Side-chain requirements of a minibinder for a DUF4265 protein

The target is a DUF4265 domain-containing protein from Comamonadaceae: MTTFVRLSELLDAFEWVSAVGPFENNAYVSRETGKIWLVSDLDDSGDEPPADVDDDSLYLAVPSKNELDLGRSLALEFTEEHVPARSVEVRGFFGRPGAYGKFKSLLDAIGMLDTWHAYESNGIEQALRAWADQNGIQFTAEPP

The starting design is a 64-residue minibinder: SKPFSQDSAQKVADIYKEVFGEKNKDAKELIEKGAKEVKSLKSHHDRLLSQFRFIRDNGLEDEF

Co-folded model of the target and the binder:
């Protein structure tokens, strides 16, 4: 069975599950309909998810940034490709609080922040497209 | 849905201020500003998502 999803909705779900904080966010794609259910322990005022949302034969759990290795690994990969002279310094940021802030501040100071944003956006989209393909998801046209 | 005594955007703001606020006074003010800006959004999920984006976009995330 092929599941049809809008890429923009999957990207929103990805950002939802990847949000940082002392809370648990999950997102589930209905294999049958392509509807995406956003779930959080922050609030119970949204639509209640289906009772069987944890049945992986019926729903796909949307992966997080960490599950797709789009955090530290992507930043280190970018640094080696675009700013290799700073690779040791950037590696030293990660594994400590504030790593991304330090990384973005360094890139801003050397005029590479916009380049990073484009690299990150492309990396996220490519990883989500690969995940979607592995799970029988095809993308529909976006609304006009 | 159940009635709440507190808006969801303010609940998220309070959580983030508790995590970051003692370490970064400017973060408290920024988090409150972001929470006010999203209150006009119609969808519950849109408000929360915009607030998560606001935290990320202002360099306040601690994790990767």
């Amino acid at each position: 069975m092929t599941t049809f999803v809008r890429l923009s909705e999957l990207l929103d779900a990805f950002e939802w599950v990847s949000a940082v904080g002392p809370f648990e966010n999950n997102a589930y794609v209905s294999r049958e309909t392509g509807k995406i259910w956003l779930v959080s322990d922050l609030d119970d005022s949204g639509d209640e998810p289906p009772a069987d949302v944890d049945d992986d034969s019926l729903y796909l759990a949307v992966p997080s940034k960490n599950e797709l290795d789009l955090g530290r690994s992507l930043a280190l990969e970018f640094t080696e490709e675009h700013v290799p002279a700073r690779s040791v310094e950037v590696r030293g940021f990660f594994g400590r609080p504030g790593a991304y802030g330090k990384f973005k501040s360094l890139l801003d100071a050397i005029g590479m922040l916009d380049t990073w944003h484009a690299y990150e956006s492309n990396g996220i989209e490519q990883a989500l497209r690969a995940w979607a393909d592995q799970n029988g998801i095809q993308f529909t046209a976006e609304p006009p | 849905s159940k009635p709440f005594s507190q808006d969801s955007a303010q609940k998220v703001a309070d959580i983030y201020k508790e995590v970051f606020g003692e370490k970064n006074k400017d973060a408290k003010e920024l988090i409150e500003k972001g929470a006010k800006e999203v209150k006009s959004l119609k969808s519950h999920h849109d408000r929360l998502l915009s607030q998560f984006r606001f935290i990320r976009d202002n360099g306040l995330e601690d994790e990767f």

The site centres on target W16, flanked by acidic D12 and E15, a nonpolar loop from A19 to F23, and a more polar loop beginning at L42. The binder's third helix lies across W16 and the acidic pair, while its first helix meets both loops. All structures and binding outcomes here are computed, and none comes from experiment. Each trial is compared with the parent sequence, the best design up to that point, and every replacement is in the binder.

1. V12→I + R53→F alters a valine that grazes target L42 and an arginine that forms salt bridges with target D12 and E15. Predicted binding is reduced, and the parent sequence stays. The variant has no reliable pose, but a phenyl ring would probably leave the two carboxylates without a partner.

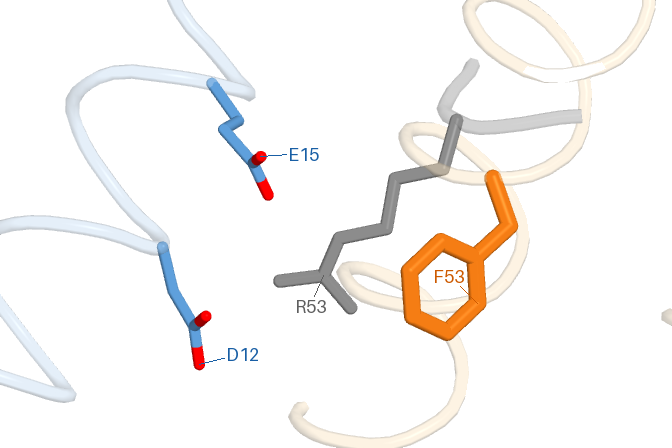
R53→F is laid onto the parent's pose near target D12 and E15, with the old side chain gray, the new one orange and target residues blue. In every panel, a dashed line is a polar contact in that particular model; some don't hold up in repeat predictions, and the text doesn't count them.

2. In S8→A + L49→W, the serine has no steady contact, whereas the leucine rests against target D12, E15 and W16. The pair ranks worse and is dropped. No dependable complex emerges; tryptophan may be too bulky here, although its effect is not isolated.

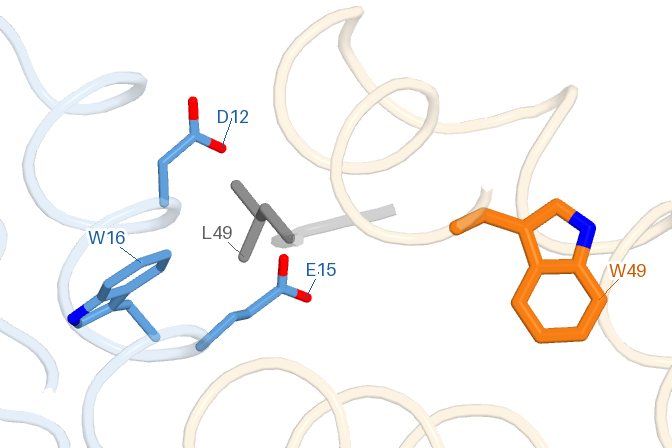
L49→W is overlaid on the parent's pose beside target D12, E15 and W16.

3. F4→Y + R56→L changes a ring lying against target D44 and an arginine paired with target E15. The combination is computed to be unfavorable and is not kept. Its geometry is uncertain, but losing the salt bridge is a plausible cost.

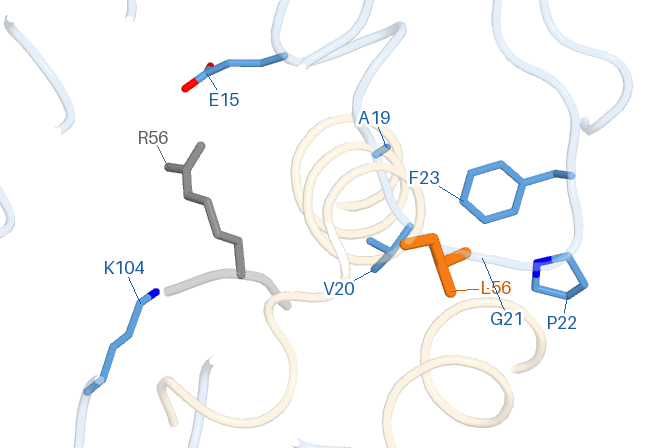
R56→L is superposed on the parent's pose near target E15, A19 to F23 and K104.

4. S1→Q + L48→Y replaces the terminal serine, which has no regular partner, and a leucine touching target W16. The variant is a poorer predicted binder, so the starting design remains the parent sequence. It cannot be placed confidently, perhaps because the larger, more polar tyrosine fits badly beside the indole.

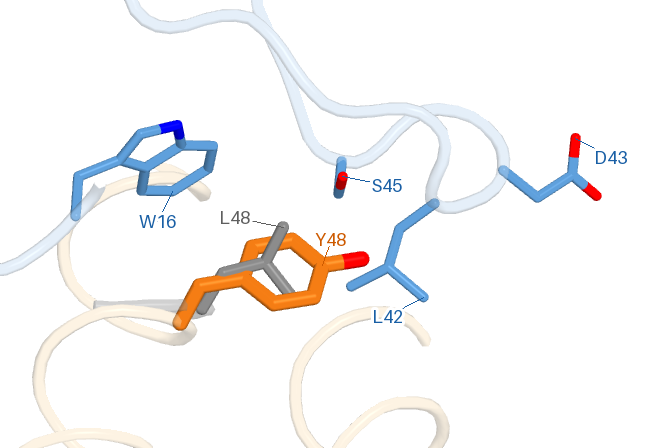
L48→Y is shown with target W16, L42, D43 and S45.

5. F4→K + S5→N + F52→Y + F64→Y spans the binder. F4 touches target D44, F52 meets target W16, A19, F23 and N25, and the other two lack steady contacts. Predicted binding is improved, and all four replacements are carried forward. Y52 keeps the nonpolar packing and hydrogen-bonds to target N25, while Y64 settles on target V20, G21 and P22. Binder D62 reaches target K104, although K4 leaves target D44 and Y16 stops packing against target V20. Closer engagement of the binder's tail may help, but no single replacement can be credited.

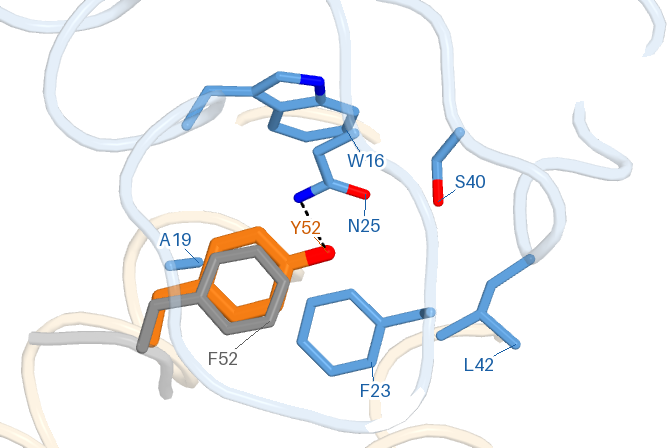
F52→Y appears among target W16, A19, F23 and N25.

6. K11→Q + Y64→F alters a lysine that touches target L42 and hydrogen-bonds to its backbone, and the tyrosine covering target V20 to P22. The variant ranks far worse and is set aside. Without a trustworthy pose the cause is unclear, though loss of the lysine's contacts may contribute.

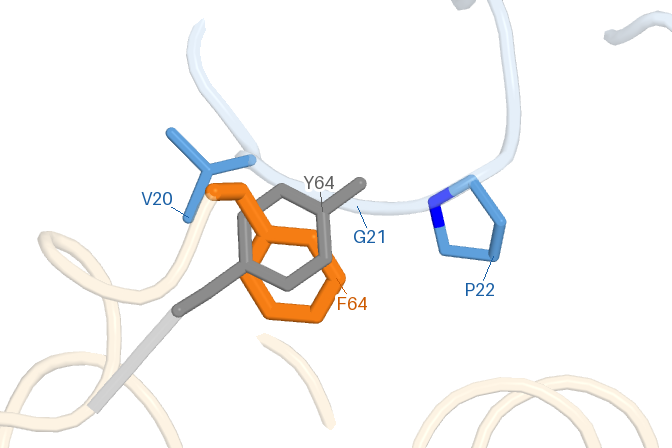
Y64→F is shown beside target V20, G21 and P22.

7. K11→E + H45→R + R53→F + R56→L replaces the lysine at target L42, a histidine against target W16 and L38, and both arginines facing the acidic pair. Predicted binding is greatly reduced, and the parent sequence stands. No convincing arrangement is found. Removing both arginines' salt bridges and putting glutamate near an acidic loop could each be costly.

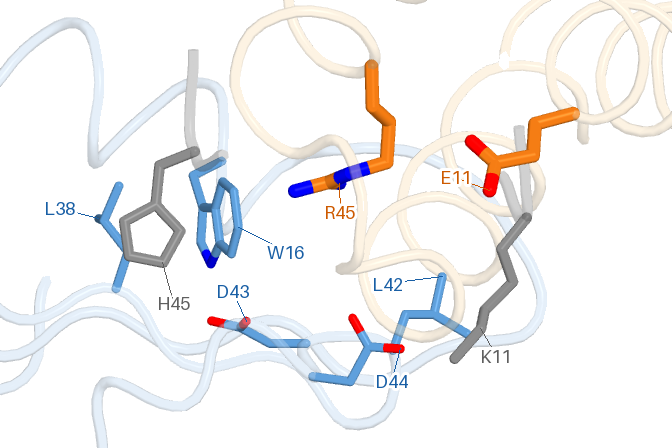
H45→R and K11→E are laid onto the parent's pose near target W16, L38 and L42 to D44.

8. H45→Q changes only the third-helix histidine that contacts target W16 and L38. It is computed to be favorable and enters the parent sequence. Q45 retains the contact with target L38 and hydrogen-bonds to target D47, while binder H44 gains a bond to the backbone of target S45. The flexible amide appears to suit this polar loop better than the imidazole ring does.

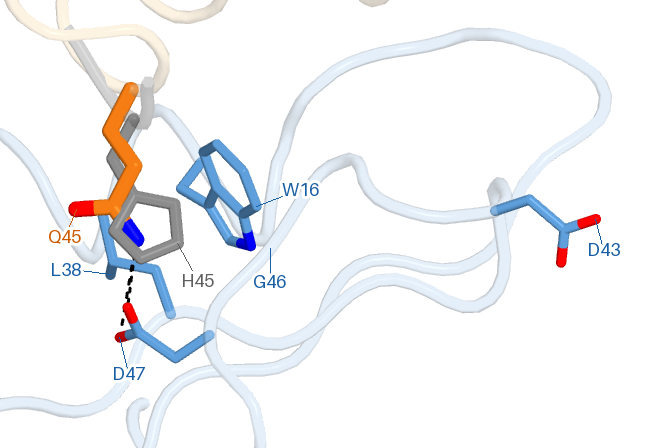
H45→Q is drawn with target W16, L38, D43, G46 and D47.

9. In R56→T + D62→M, the arginine pairs with target E15, and the aspartate lies against target Y100 and G101 while pairing with target K104. The result is a much poorer predicted binder and is discarded. Its contacts cannot be assigned, but neutral side chains cannot maintain either salt bridge, a likely source of the decline.

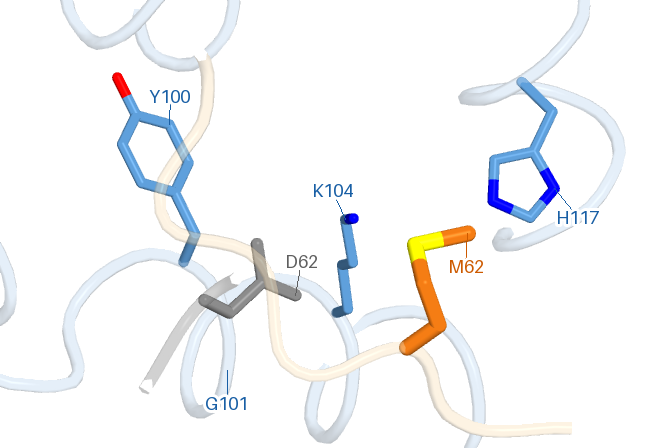
D62→M is overlaid on the parent's pose near target Y100, G101, K104 and H117.

10. Y16→N + Y52→E + E61→N + Y64→K alters four residues around the target's A19 to F23 loop. Binder Y16 and Y64 pack against it and bond to its backbone, E61 touches target V20, and Y52 also reaches target W16 and N25. The set ranks far worse and is not retained. No reliable pose results, plausibly because three aromatic rings are stripped from a nonpolar surface.

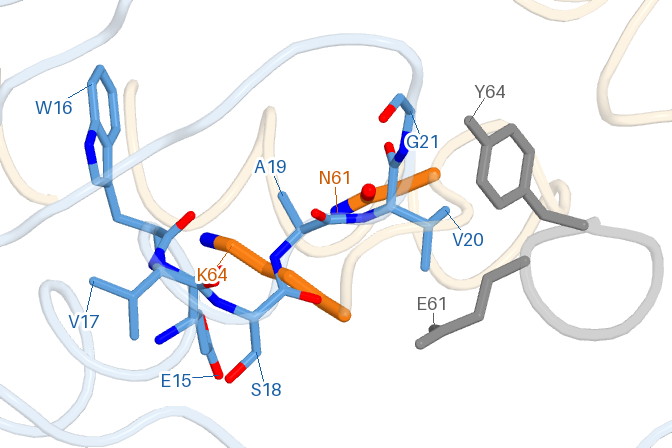
Y64→K and E61→N are superposed on the parent's pose along target E15 to G21.

11. H44→L replaces a histidine that rests on target S45 and hydrogen-bonds to its backbone. Predicted binding is sharply reduced, so histidine stays. The variant's placement is uncertain, but leucine's side chain cannot form that bond, suggesting that this position needs polarity as well as bulk.

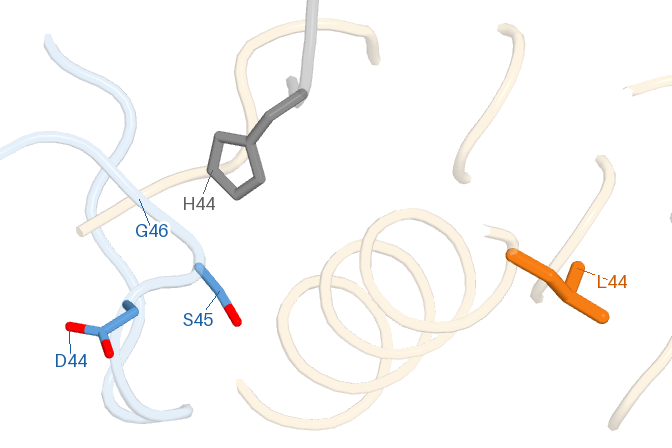
H44→L is laid onto the parent's pose beside target D44, S45 and G46.

12. Q51→L + Y52→F changes a glutamine without steady target contact and the tyrosine that touches target W16, A19 and F23 and bonds to target N25. The variant ranks better and becomes the parent sequence. F52 keeps the packing without the hydrogen bond, and L51 finds no target partner. Binder R56 and E61 gain salt bridges to target E120 and K65, respectively, and S8 meets target D44. Binder I15 and V19 lose contacts with target L42 and P22. The hydroxyl seems dispensable, and leucine may stabilize the helix, but the two effects are not separated.

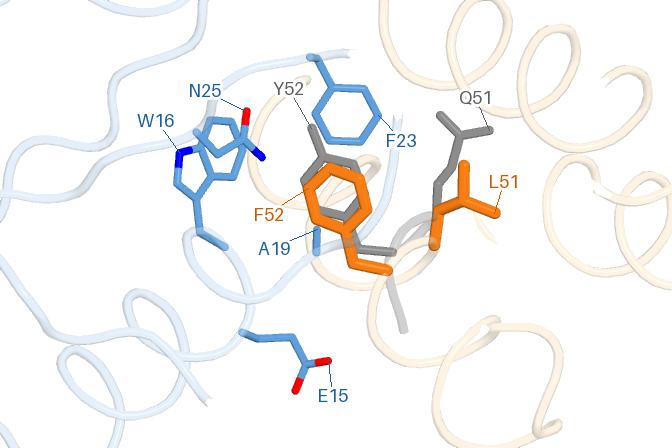
Y52→F and Q51→L appear with target E15, W16, A19, F23 and N25.

13. S43→E + Y64→F concerns two residues that, in the current parent sequence, make no steady target contact. This is a better predicted binder, and both replacements are kept. F64 lies on target V20, G21 and P22, while E43 remains unengaged. Binder S8 and K11 gain contacts with target D43, and L41 with target S45, although V12 leaves target F23 and Q45 leaves target L38. Renewed packing of the tail is a plausible reason, but an indirect effect of E43 is also possible.

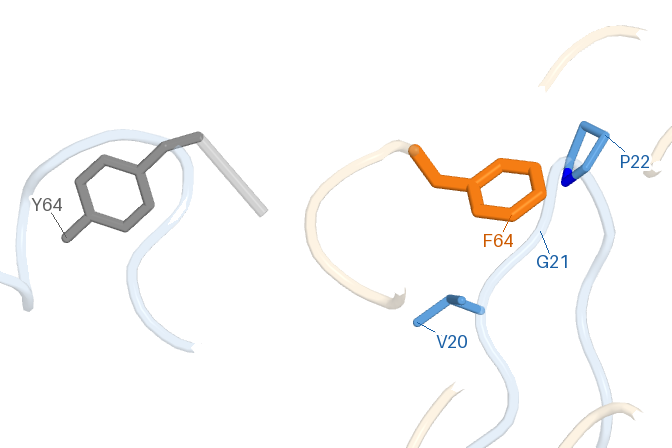
Y64→F is shown at target V20, G21 and P22, with the old binder laid onto the new pose.

14. A35→S + Q45→H alters a second-helix alanine with no lasting target contact and the glutamine that touches target W16 and bonds to target S45 and D47. The pair is computed to be strongly unfavorable and is dropped. H45 meets target W16 and L38 and keeps the S45 backbone bond, but lacks the bond to D47; several nearby contacts also go. Trial 8 points to the histidine as a cause, though S35 could disturb the fold.

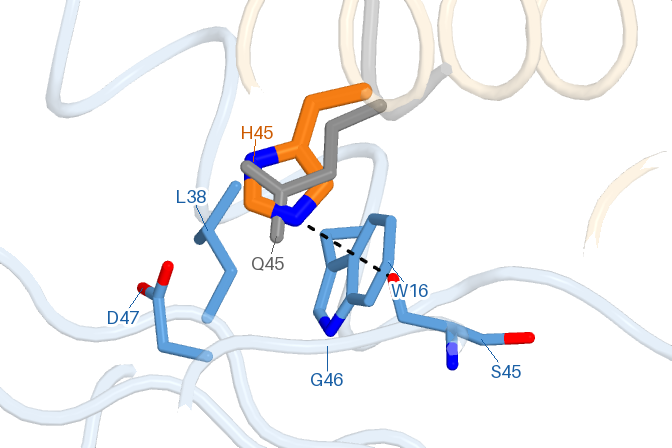
Q45→H is drawn among target W16, L38 and S45 to D47.

15. Y16→I + Q45→N + R53→W + F64→Y replaces two rings on the target's nonpolar loop, the glutamine bonded to target S45 and D47, and the arginine bridging target D12 and E15. It ranks far worse, leaving the parent sequence in place. No credible pose is available; a shorter amide, lost salt bridges and the missing Y16 hydroxyl could all contribute.

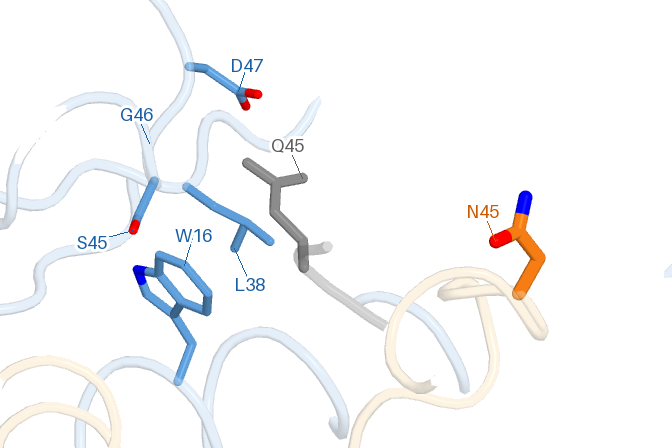
Q45→N is overlaid on the parent's pose near target W16, L38 and S45 to D47.

16. I55→V shortens a third-helix residue that only brushes target V20. Predicted binding is greatly reduced, and isoleucine is retained. V55 has no steady target contact, binder S8 and K11 lose contacts with target D43, and V12 loses target L42. The small direct contact hardly explains so large an effect, so I55 may help position the first helix.

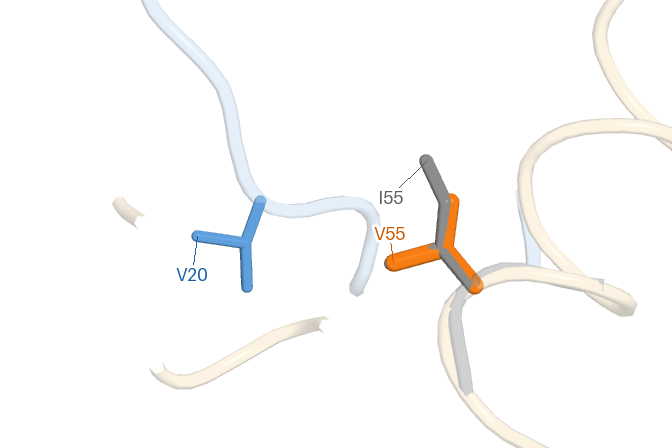
I55→V is shown beside target V20.

The best design comes from trial 13 and ranks far better than the start, with a confidently predicted interface. Its net replacements are F4→K + S5→N + S43→E + H45→Q + Q51→L, giving the sequence: SKPKNQDSAQKVADIYKEVFGEKNKDAKELIEKGAKEVKSLKEHQDRLLSLFRFIRDNGLEDEF

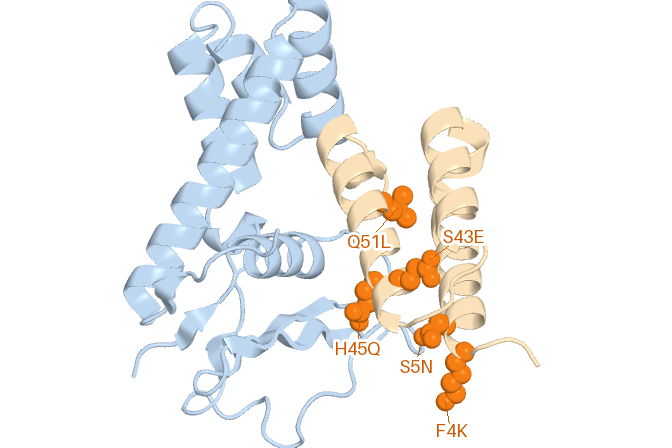
The whole final complex shows the target in pale blue and the binder in pale orange, with side chains that differ from the start as orange spheres.

The predictions favor a nonpolar centre with polar anchors around it. Binder L48, L49 and F52 cover target W16, while aromatic Y16 and F64 hold the target's V20 to F23 stretch. Binder R53 and R56 supply positive charge to the target's acidic patch, and E61 and D62 engage target K65 and the backbone around target Y100. Most of these preferences are inferred from combined replacements. The clearest evidence, from single ones, favors glutamine over histidine at binder position 45, hydrogen-bonding histidine over leucine at 44, and isoleucine over valine at 55. The predictions also caution against combinations that remove the arginines, put bulky aromatics at 48 or 49, or exchange the rings on the nonpolar loop for charged or small polar side chains.